# Residue swaps in a nanobody against a DUF3168 protein

The target is a DUF3168 domain-containing protein from Corynebacterium.

Target sequence: MIVPPSAQLVAVQALSQALSPVLVSTKIPTQNRPAEHIVVSRIGSSSPEFGTSMPRFLIEVYGATELATERLAEKVQQVWLELRTHGVNFTTSDFNLQPFEAPDTSHVRYQFTGGLQIIL

Starting nanobody, numbered sequentially: QVQLQESGGGLVQAGGSLRLSCAASGTLNDGTLNGWYRQAPGKQREWVAGILGRDLTTYADFVKGRFTISRDNAKNTVFLQMNSLKPEDTAVYYCNRYDVEDPTSDVPWGKGTQVTVSS

Here is the predicted structure of the unmutated complex.
Amino acid sequence: MIVPPSAQLVAVQALSQALSPVLVSTKIPTQNRPAEHIVVSRIGSSSPEFGTSMPRFLIEVYGATELATERLAEKVQQVWLELRTHGVNFTTSDFNLQPFEAPDTSHVRYQFTGGLQIIL
Amino acid sequence: QVQLQESGGGLVQAGGSLRLSCAASGTLNDGTLNGWYRQAPGKQREWVAGILGRDLTTYADFVKGRFTISRDNAKNTVFLQMNSLKPEDTAVYYCNRYDVEDPTSDVPWGKGTQVTVSS
């Protein structure tokens, strides 16, 4: 029996590959936080049309300036929509890339939400 | 901090094989992302292959099935098996790793291991 991989870990690995050397993680770094980094959080499942859930994620993009962060966030969203790595069936995105107030003043945050279905 | 040491490089003829090793002082777990990167003279470091956890693997397009990344939890080691080597694979190869749930951005790169592929 093959246990399917975590959709969150698939997302982290795929984004990390495409956006290297930008740090991609599931938590904000507690030490030596870089100017630019990405955080992937599981926020639930949706897709009542399928009768089963599709994992959904919050993709937070952090950067030092508004313009640089917006540009990085646009790239991240494009990479997300184009994910076709092993184990990814398809992705969705809400296409609502928005600035969001970061917990501190050292970073700007943009975010979007998206779903990811893995191939079983 | 995790301490990383690359080994296994060398001089090899085109079409040959090498197996690179990345040994670490830290424990491998399901959240550990290990990556292999390479840098040729005058070029930027580029990603080659990654393994997250036990067996979630990805590869750069230029690999085209020639390389395989794997890990050995007992030896705390990640390997890159490189087959069908081409002269354009000549580079210094580096590994890194971090825990995706407790990341740090300042883990220093190692010295790398030189791979030279002659035509």

Every structure and binding outcome here is computed rather than measured.

## Trial 1: arginine in place of Leu33, leucine in place of Thr58

The binder's Leu33 (CDR1) grazes Gln13 and Ser16 on a target helix, and its Thr58 (CDR2) rests against the same glutamine. Per the model, these swaps probably impair recognition severely. No reliable complex emerges to explain why, and the starting design remains the reference, our running best.

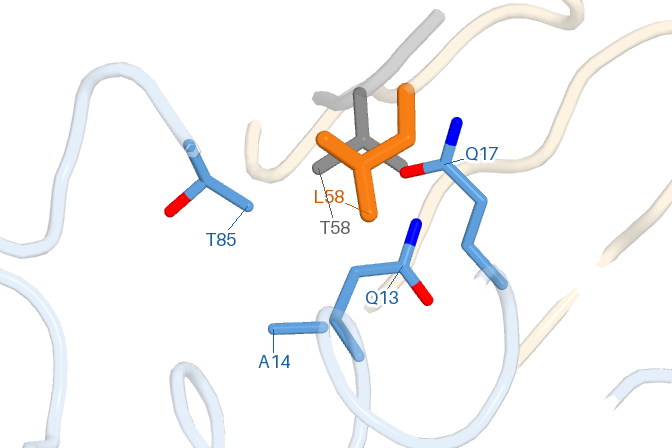
Leucine (orange) in place of Thr58 (gray), with target Gln13, Gln17 and Thr85 (blue). Only one of the repeated predictions is pictured each time, with dashes for its possible hydrogen bonds; the text goes by what most predictions agree on, which may be fewer bonds.

## Trial 2: lysine in place of Gly50, serine in place of Thr58, phenylalanine in place of Tyr98

In CDR2, Gly50's backbone hydrogen-bonds to target Gln13, which Thr58 also touches. CDR3's Tyr98 meets target Leu23 and hydrogen-bonds to the backbone of target Val24. Versus the reference, this variant is predicted to bind far worse. Its placement is uncertain, but lysine's bulk or the missing tyrosine hydroxyl could be responsible.

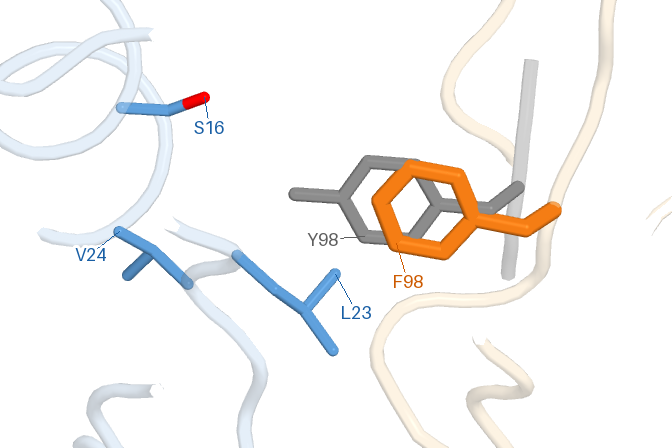
Phenylalanine in place of Tyr98, with target Ser16, Leu23 and Val24.

## Trial 3: arginine in place of Leu33, valine in place of Asp55, glycine in place of Ser105

Binder Leu33 skims the helix, while Asp55 (CDR2) has no steady partner. Ser105 (CDR3) hydrogen-bonds to target Asn32's backbone and touches target Pro34. The model expects binding to rise, and the three swaps form the new reference.

Binder Arg33 hydrogen-bonds to target Gln13 and lies against Ser16, although binder Gly50 loses its bond. Gly105 pairs backbone to backbone with target Gln31 and Asn32. Binder Leu52, Pro103 and Thr104 gain contacts with target Val12, Lys27 and Gln31, respectively. Arginine's polar reach and glycine's flexibility may both help, but neither is tested alone.

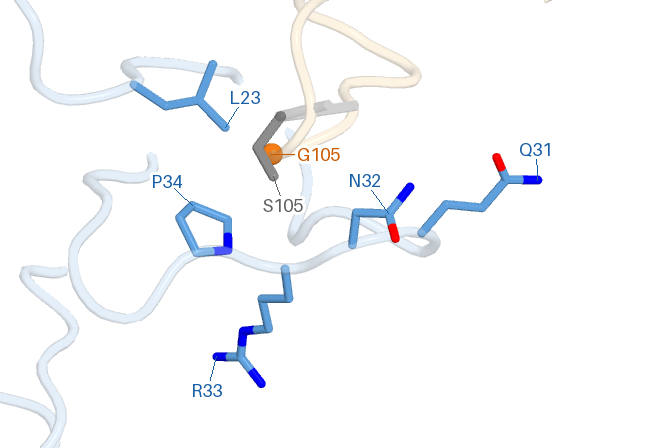
Glycine in place of Ser105, with target Gln31, Asn32 and Pro34.

## Trial 4: aspartate in place of each of Val55, Thr58 and Gly105

Binder Val55 has no lasting contact, Thr58 touches target Gln13 and Gln17, and Gly105 pairs with the target's Gln31–Asn32 loop. These swaps yield a much looser predicted binder, with no dependable bound structure. The cost of stripping water from new carboxylates is one possible reason.

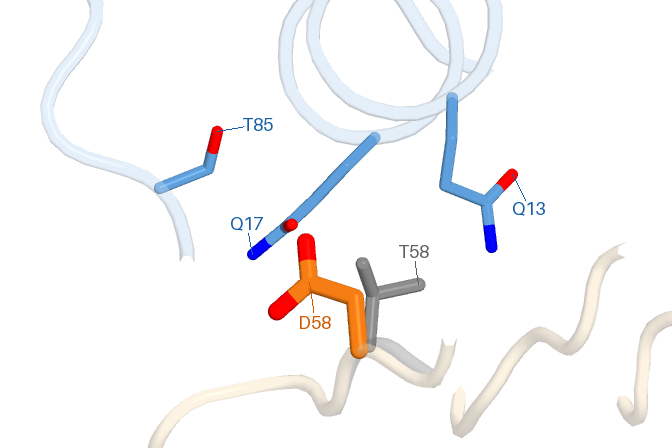
Aspartate in place of Thr58, overlaid on the reference pose, with target Gln13, Gln17 and Thr85.

## Trial 5: isoleucine in place of Leu52, phenylalanine in place of Val100, valine in place of Gly105

Leu52 (CDR2) covers target Leu9, Val12 and Gln13. Val100 (CDR3) touches target Val12 and Thr26, bonding to the latter through its backbone, and binder Gly105 holds its loop. Modelled engagement likely fades sharply. No convincing complex remains, perhaps because these close contacts cannot accommodate extra bulk or altered branching.

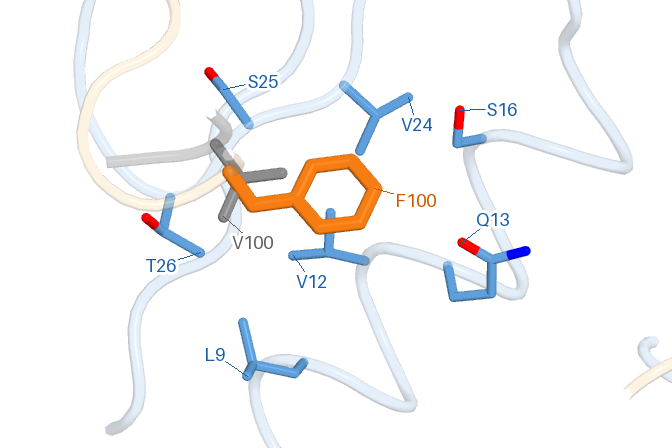
Phenylalanine in place of Val100, with target Leu9, Val12 and Thr26.

## Trial 6: histidine in place of Arg33, glutamine in place of Val100, tyrosine in place of Asp106

Binder Arg33 bonds to target Gln13, Val100 meets target Val12 and Thr26, and Asp106 (CDR3) leans on target Asn32. Under these swaps, predicted binding is far worse. The model cannot place the nanobody confidently. Histidine may lack arginine's reach, and glutamine may be too polar beside the target's valine.

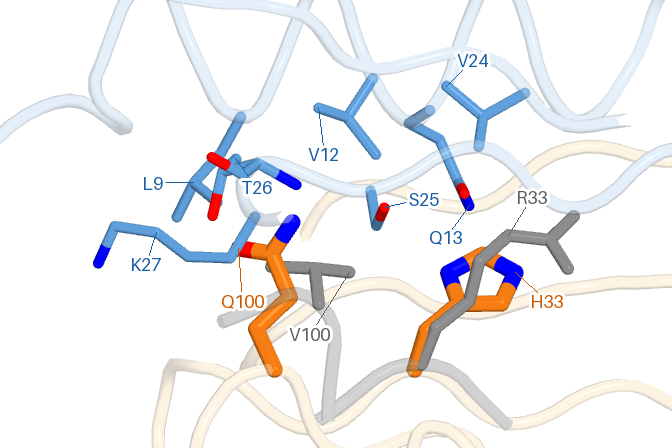
Glutamine in place of Val100 and histidine in place of Arg33, overlaid on the reference pose, with target Val12, Gln13 and Thr26.

## Trial 7: valine in place of Leu52, glutamine in place of Tyr98

Binder Leu52 sits on the helix, and Tyr98 engages target Leu23 and Val24. Per the model, recognition probably suffers greatly. There is no trustworthy pose to inspect, though both swaps remove nonpolar surface that may be needed for packing.

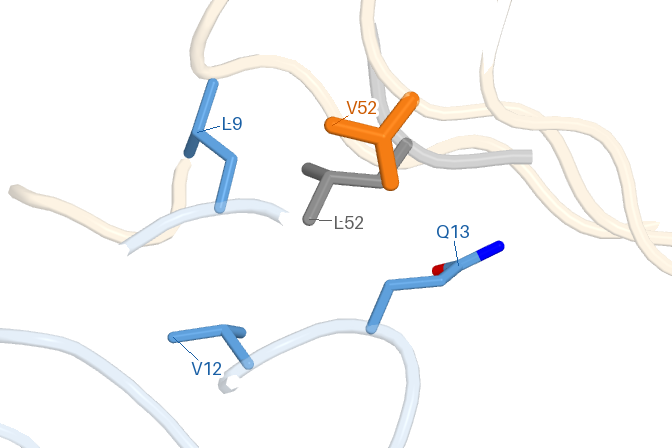
Valine in place of Leu52, with target Leu9, Val12 and Gln13.

## Trial 8: glutamine in place of Leu52, serine in place of Gly105, glutamate in place of Asp106

Binder Leu52 covers the target's hydrophobic Leu9 and Val12, while binder Gly105 and Asp106 both meet target Asn32. Against the reference, the variant is computed to bind much worse. Its contacts are unresolved, but an amide on the hydrophobic patch or a less flexible CDR3 could contribute.

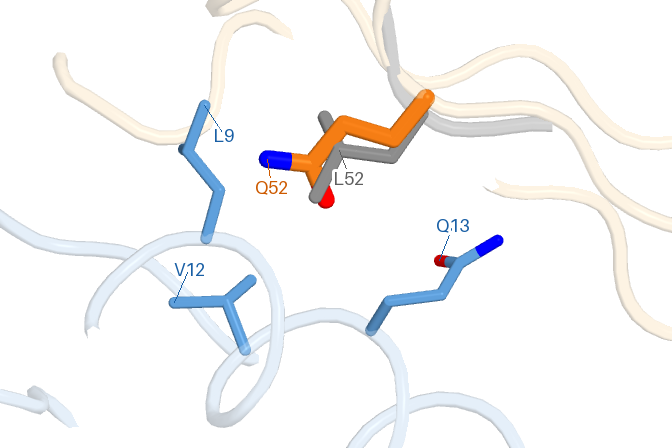
Glutamine in place of Leu52, overlaid on the reference pose, with target Leu9, Val12 and Gln13.

## Trial 9: leucine in place of Val100, valine in place of Asp102

In CDR3, Val100 contacts target Val12 and Thr26, and Asp102 brushes target Thr30. The model expects binding to fall steeply. Leu100 keeps valine's partners and backbone bonds, while Val102 has no steady contact, so the contacts do not explain so large a loss.

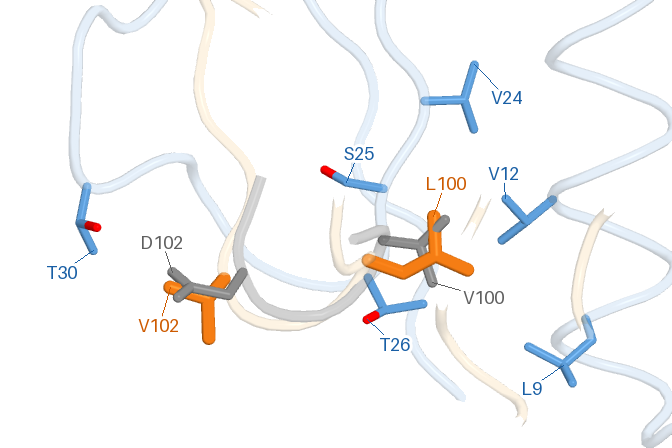
Leucine in place of Val100 and valine in place of Asp102, with target Val12, Thr26 and Thr30.

## Trial 10: threonine in place of Asn29, serine in place of Thr58

Asn29 (CDR1) has no regular partner, and binder Thr58 rests on target Gln13 and Gln17. The swaps yield a binder predicted to be about equivalent to the reference, and are not kept. Thr29 stays unengaged. Ser58 still touches target Gln17, and both it and binder Gly50's backbone hydrogen-bond to target Gln13, suggesting that threonine's methyl group is dispensable here.

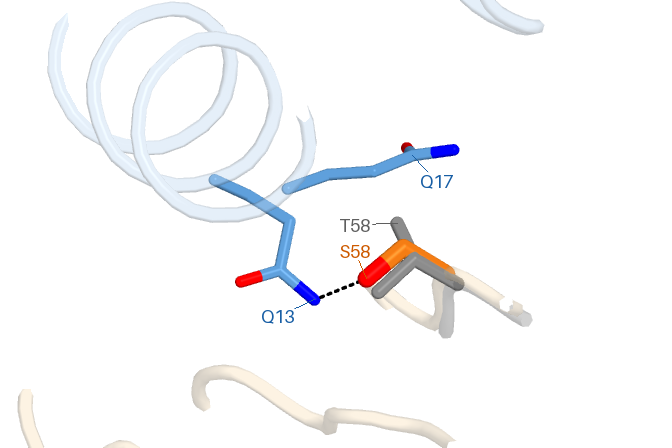
Serine in place of Thr58, with target Gln13 and Gln17.

## Trial 11: glycine in place of Val55, tyrosine in place of Thr58, glutamine in place of Gly105

Binder Val55 lacks a steady contact, Thr58 meets the helix's two glutamines, and Gly105 bonds to target Gln31 and Asn32. Predicted engagement likely weakens drastically, leaving no clear binding mode. The larger side chains at 58 and 105 may crowd the interface.

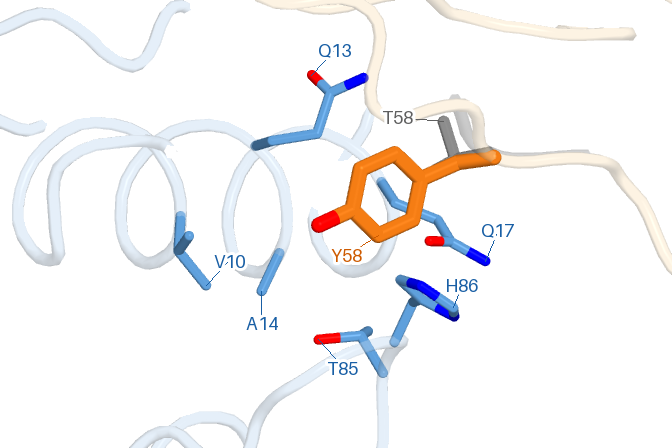
Tyrosine in place of Thr58, overlaid on the reference pose, with target Gln13, Gln17, Thr85 and His86.

## Trial 12: serine in place of both Asn29 and Gly50

Binder Asn29 makes no persistent contact, and Gly50 only grazes target Gln13. Under these swaps, modelled binding is better, and both enter the reference. Ser50 hydrogen-bonds to that glutamine while Ser29 finds no partner. The small hydroxyl side chain at 50 is a plausible cause, though it is not isolated.

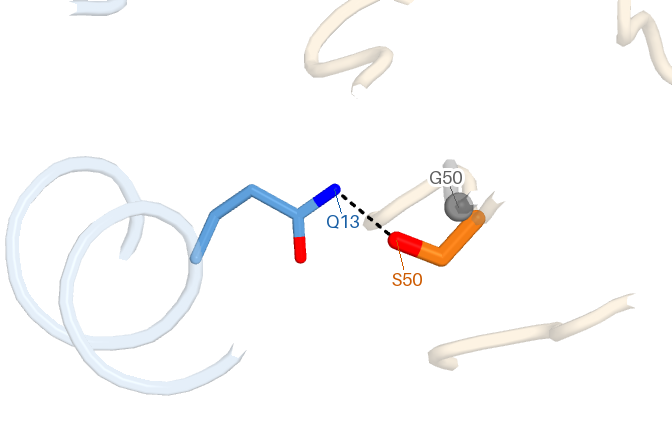
Serine in place of Gly50, with target Gln13.

## Trial 13: glutamate in place of Val55, phenylalanine in place of Leu56

Binder Val55 now brushes target Pro5. Leu56 (CDR2) nestles against target Pro5, Leu9, Val10 and Gln13, bonding to the last through its backbone. Per the model, the swaps probably impair recognition.

Glu55 reaches target Ile2. Phe56 keeps the backbone bond but trades target Leu9 for His86, and binder Leu52 loses target Val12. The flat ring may fit the helix less well than leucine does, although the glutamate could also matter.

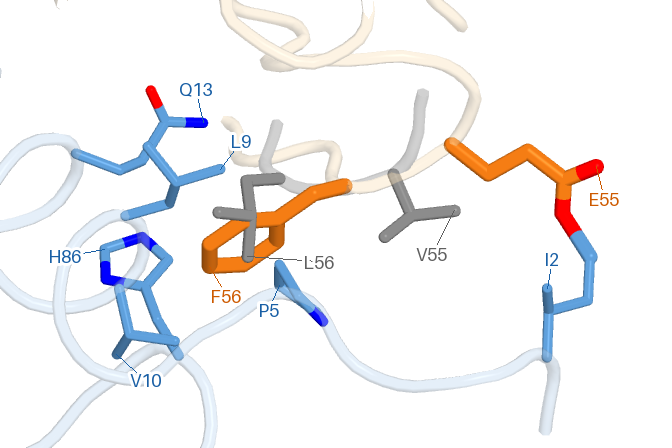
Phenylalanine in place of Leu56 and glutamate in place of Val55, with target Ile2, Pro5, Leu9 and His86.

## Trial 14: aspartate in place of Arg33, phenylalanine in place of Leu56, methionine in place of Pro103

Binder Arg33 and Leu56 both bond to target Gln13, and Pro103 (CDR3) lies against target Ser25, Lys27 and Pro29. Versus the reference, this variant is expected to bind far worse. Without a credible complex, we cannot separate the effects of charge reversal, aromatic bulk and lost proline rigidity.

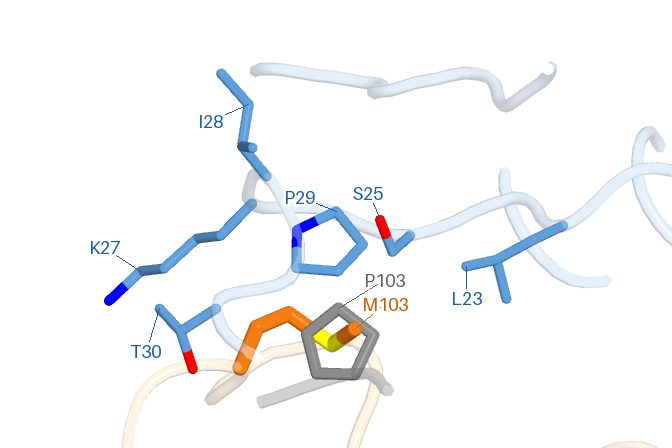
Methionine in place of Pro103, with target Ser25, Lys27 and Pro29.

## Trial 15: tryptophan in place of both Asp30 and Arg33, phenylalanine in place of Tyr59

Asp30 (CDR1) skims target Leu9, binder Arg33 engages target Gln13 and Ser16, and Tyr59 (CDR2) just reaches target Gln17. The model expects binding to drop sharply.

Trp30 settles against target Leu9 and Phe59 stays marginal, but Trp33 merely grazes target Gln13. Binder Thr58 loses a contact with target His86, and Val100 one with target Val12. The added packing apparently cannot offset these losses and arginine's missing hydrogen bond.

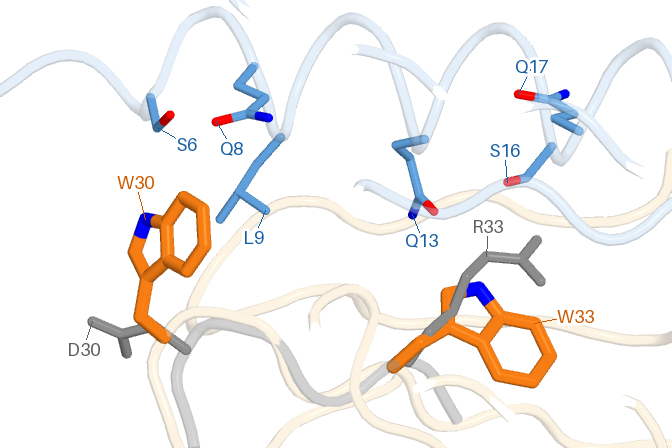
Tryptophan in place of Arg33 and Asp30, with target Leu9, Gln13 and Ser16.

## Trial 16: glutamate in place of Arg54, valine in place of Thr57, leucine in place of Thr58

Within CDR2, Arg54 has no stable partner, Thr57 lightly touches target Gln13 and His86, and Thr58 contacts both of those plus target Gln17. The swaps yield a tighter predicted binder, which becomes the reference.

Glu54 remains unengaged, Val57's backbone hydrogen-bonds to target His86, and Leu58 adds target Thr85 to threonine's contacts. Leucine may help bridge the helix and this loop. Since it was also part of the large loss in trial 1, any benefit seems to depend on the surrounding sequence.

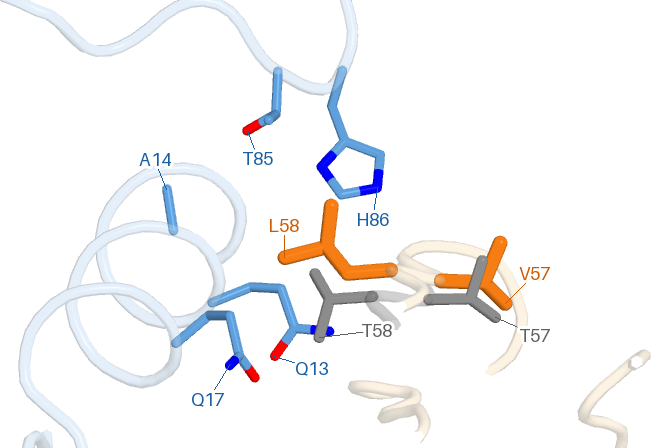
Leucine in place of Thr58 and valine in place of Thr57, with target Gln13, Gln17, Thr85 and His86.

## Trial 17: serine in place of Leu52, lysine in place of Leu56

Between them, these binder leucines cover the target's nonpolar Pro5, Leu9, Val10 and Val12. Computed engagement likely fades dramatically, so the reference stands. The model finds no reliable arrangement, plausibly because a small polar residue and a charged one suit this hydrophobic surface poorly.

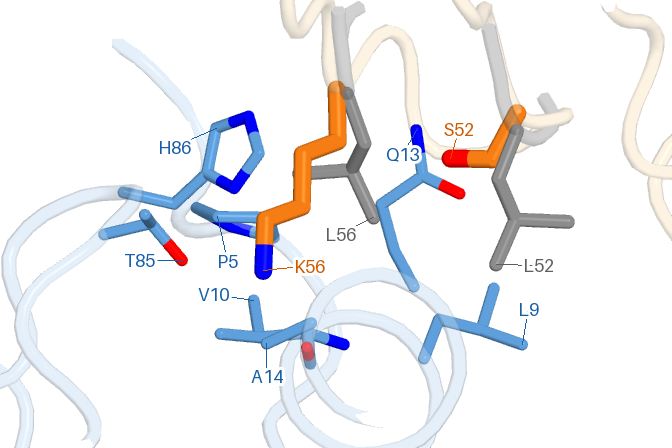
Lysine in place of Leu56 and serine in place of Leu52, overlaid on the reference pose, with target Pro5, Leu9 and Val10.

## The final design

The best design comes from trial 16 and also carries the swaps of trials 3 and 12. It is predicted to bind far better than the start, with moderate confidence in the modelled interface.

Final sequence: QVQLQESGGGLVQAGGSLRLSCAASGTLSDGTRNGWYRQAPGKQREWVASILGEVLVLYADFVKGRFTISRDNAKNTVFLQMNSLKPEDTAVYYCNRYDVEDPTGDVPWGKGTQVTVSS

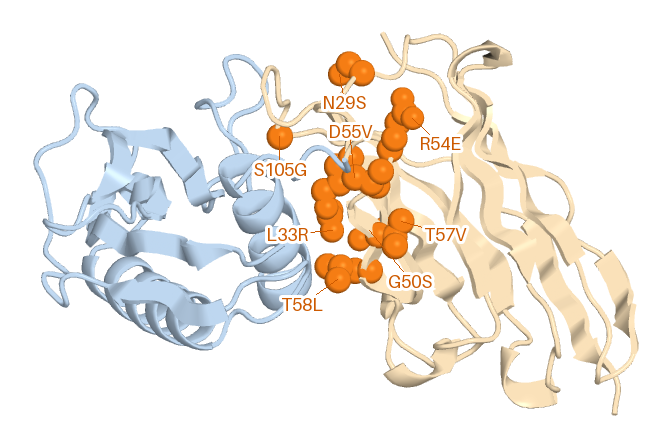
The final complex, with the target pale blue, the binder pale orange and side chains that differ from the start as orange spheres.

## What this target wants

Along the target helix, the predictions favor two kinds of chemistry. Aliphatic binder Leu52 and Leu56 cover the hydrophobic patch, while binder Arg33, Ser50 and the Leu56 backbone hydrogen-bond to target Gln13. Framework Trp47 packs against and bonds to target Gln17. In this setting, binder Val57 and Leu58 extend the interface over the target's Thr85–His86 loop.

Along the target loop from Leu23 to Asn32, they favor hydrogen bonds to the backbone, supplied by binder Tyr98, compact Val100, Thr104 and flexible Gly105. Binder Pro103 and Asp106 add packing.

They disfavor variants with polar or reshaped side chains at binder positions 52 and 56, larger ones at 100 and 105, aspartate or tyrosine at 58, or replacements for Arg33 and Tyr98. Because every trial combines swaps, these preferences for individual positions remain inferences.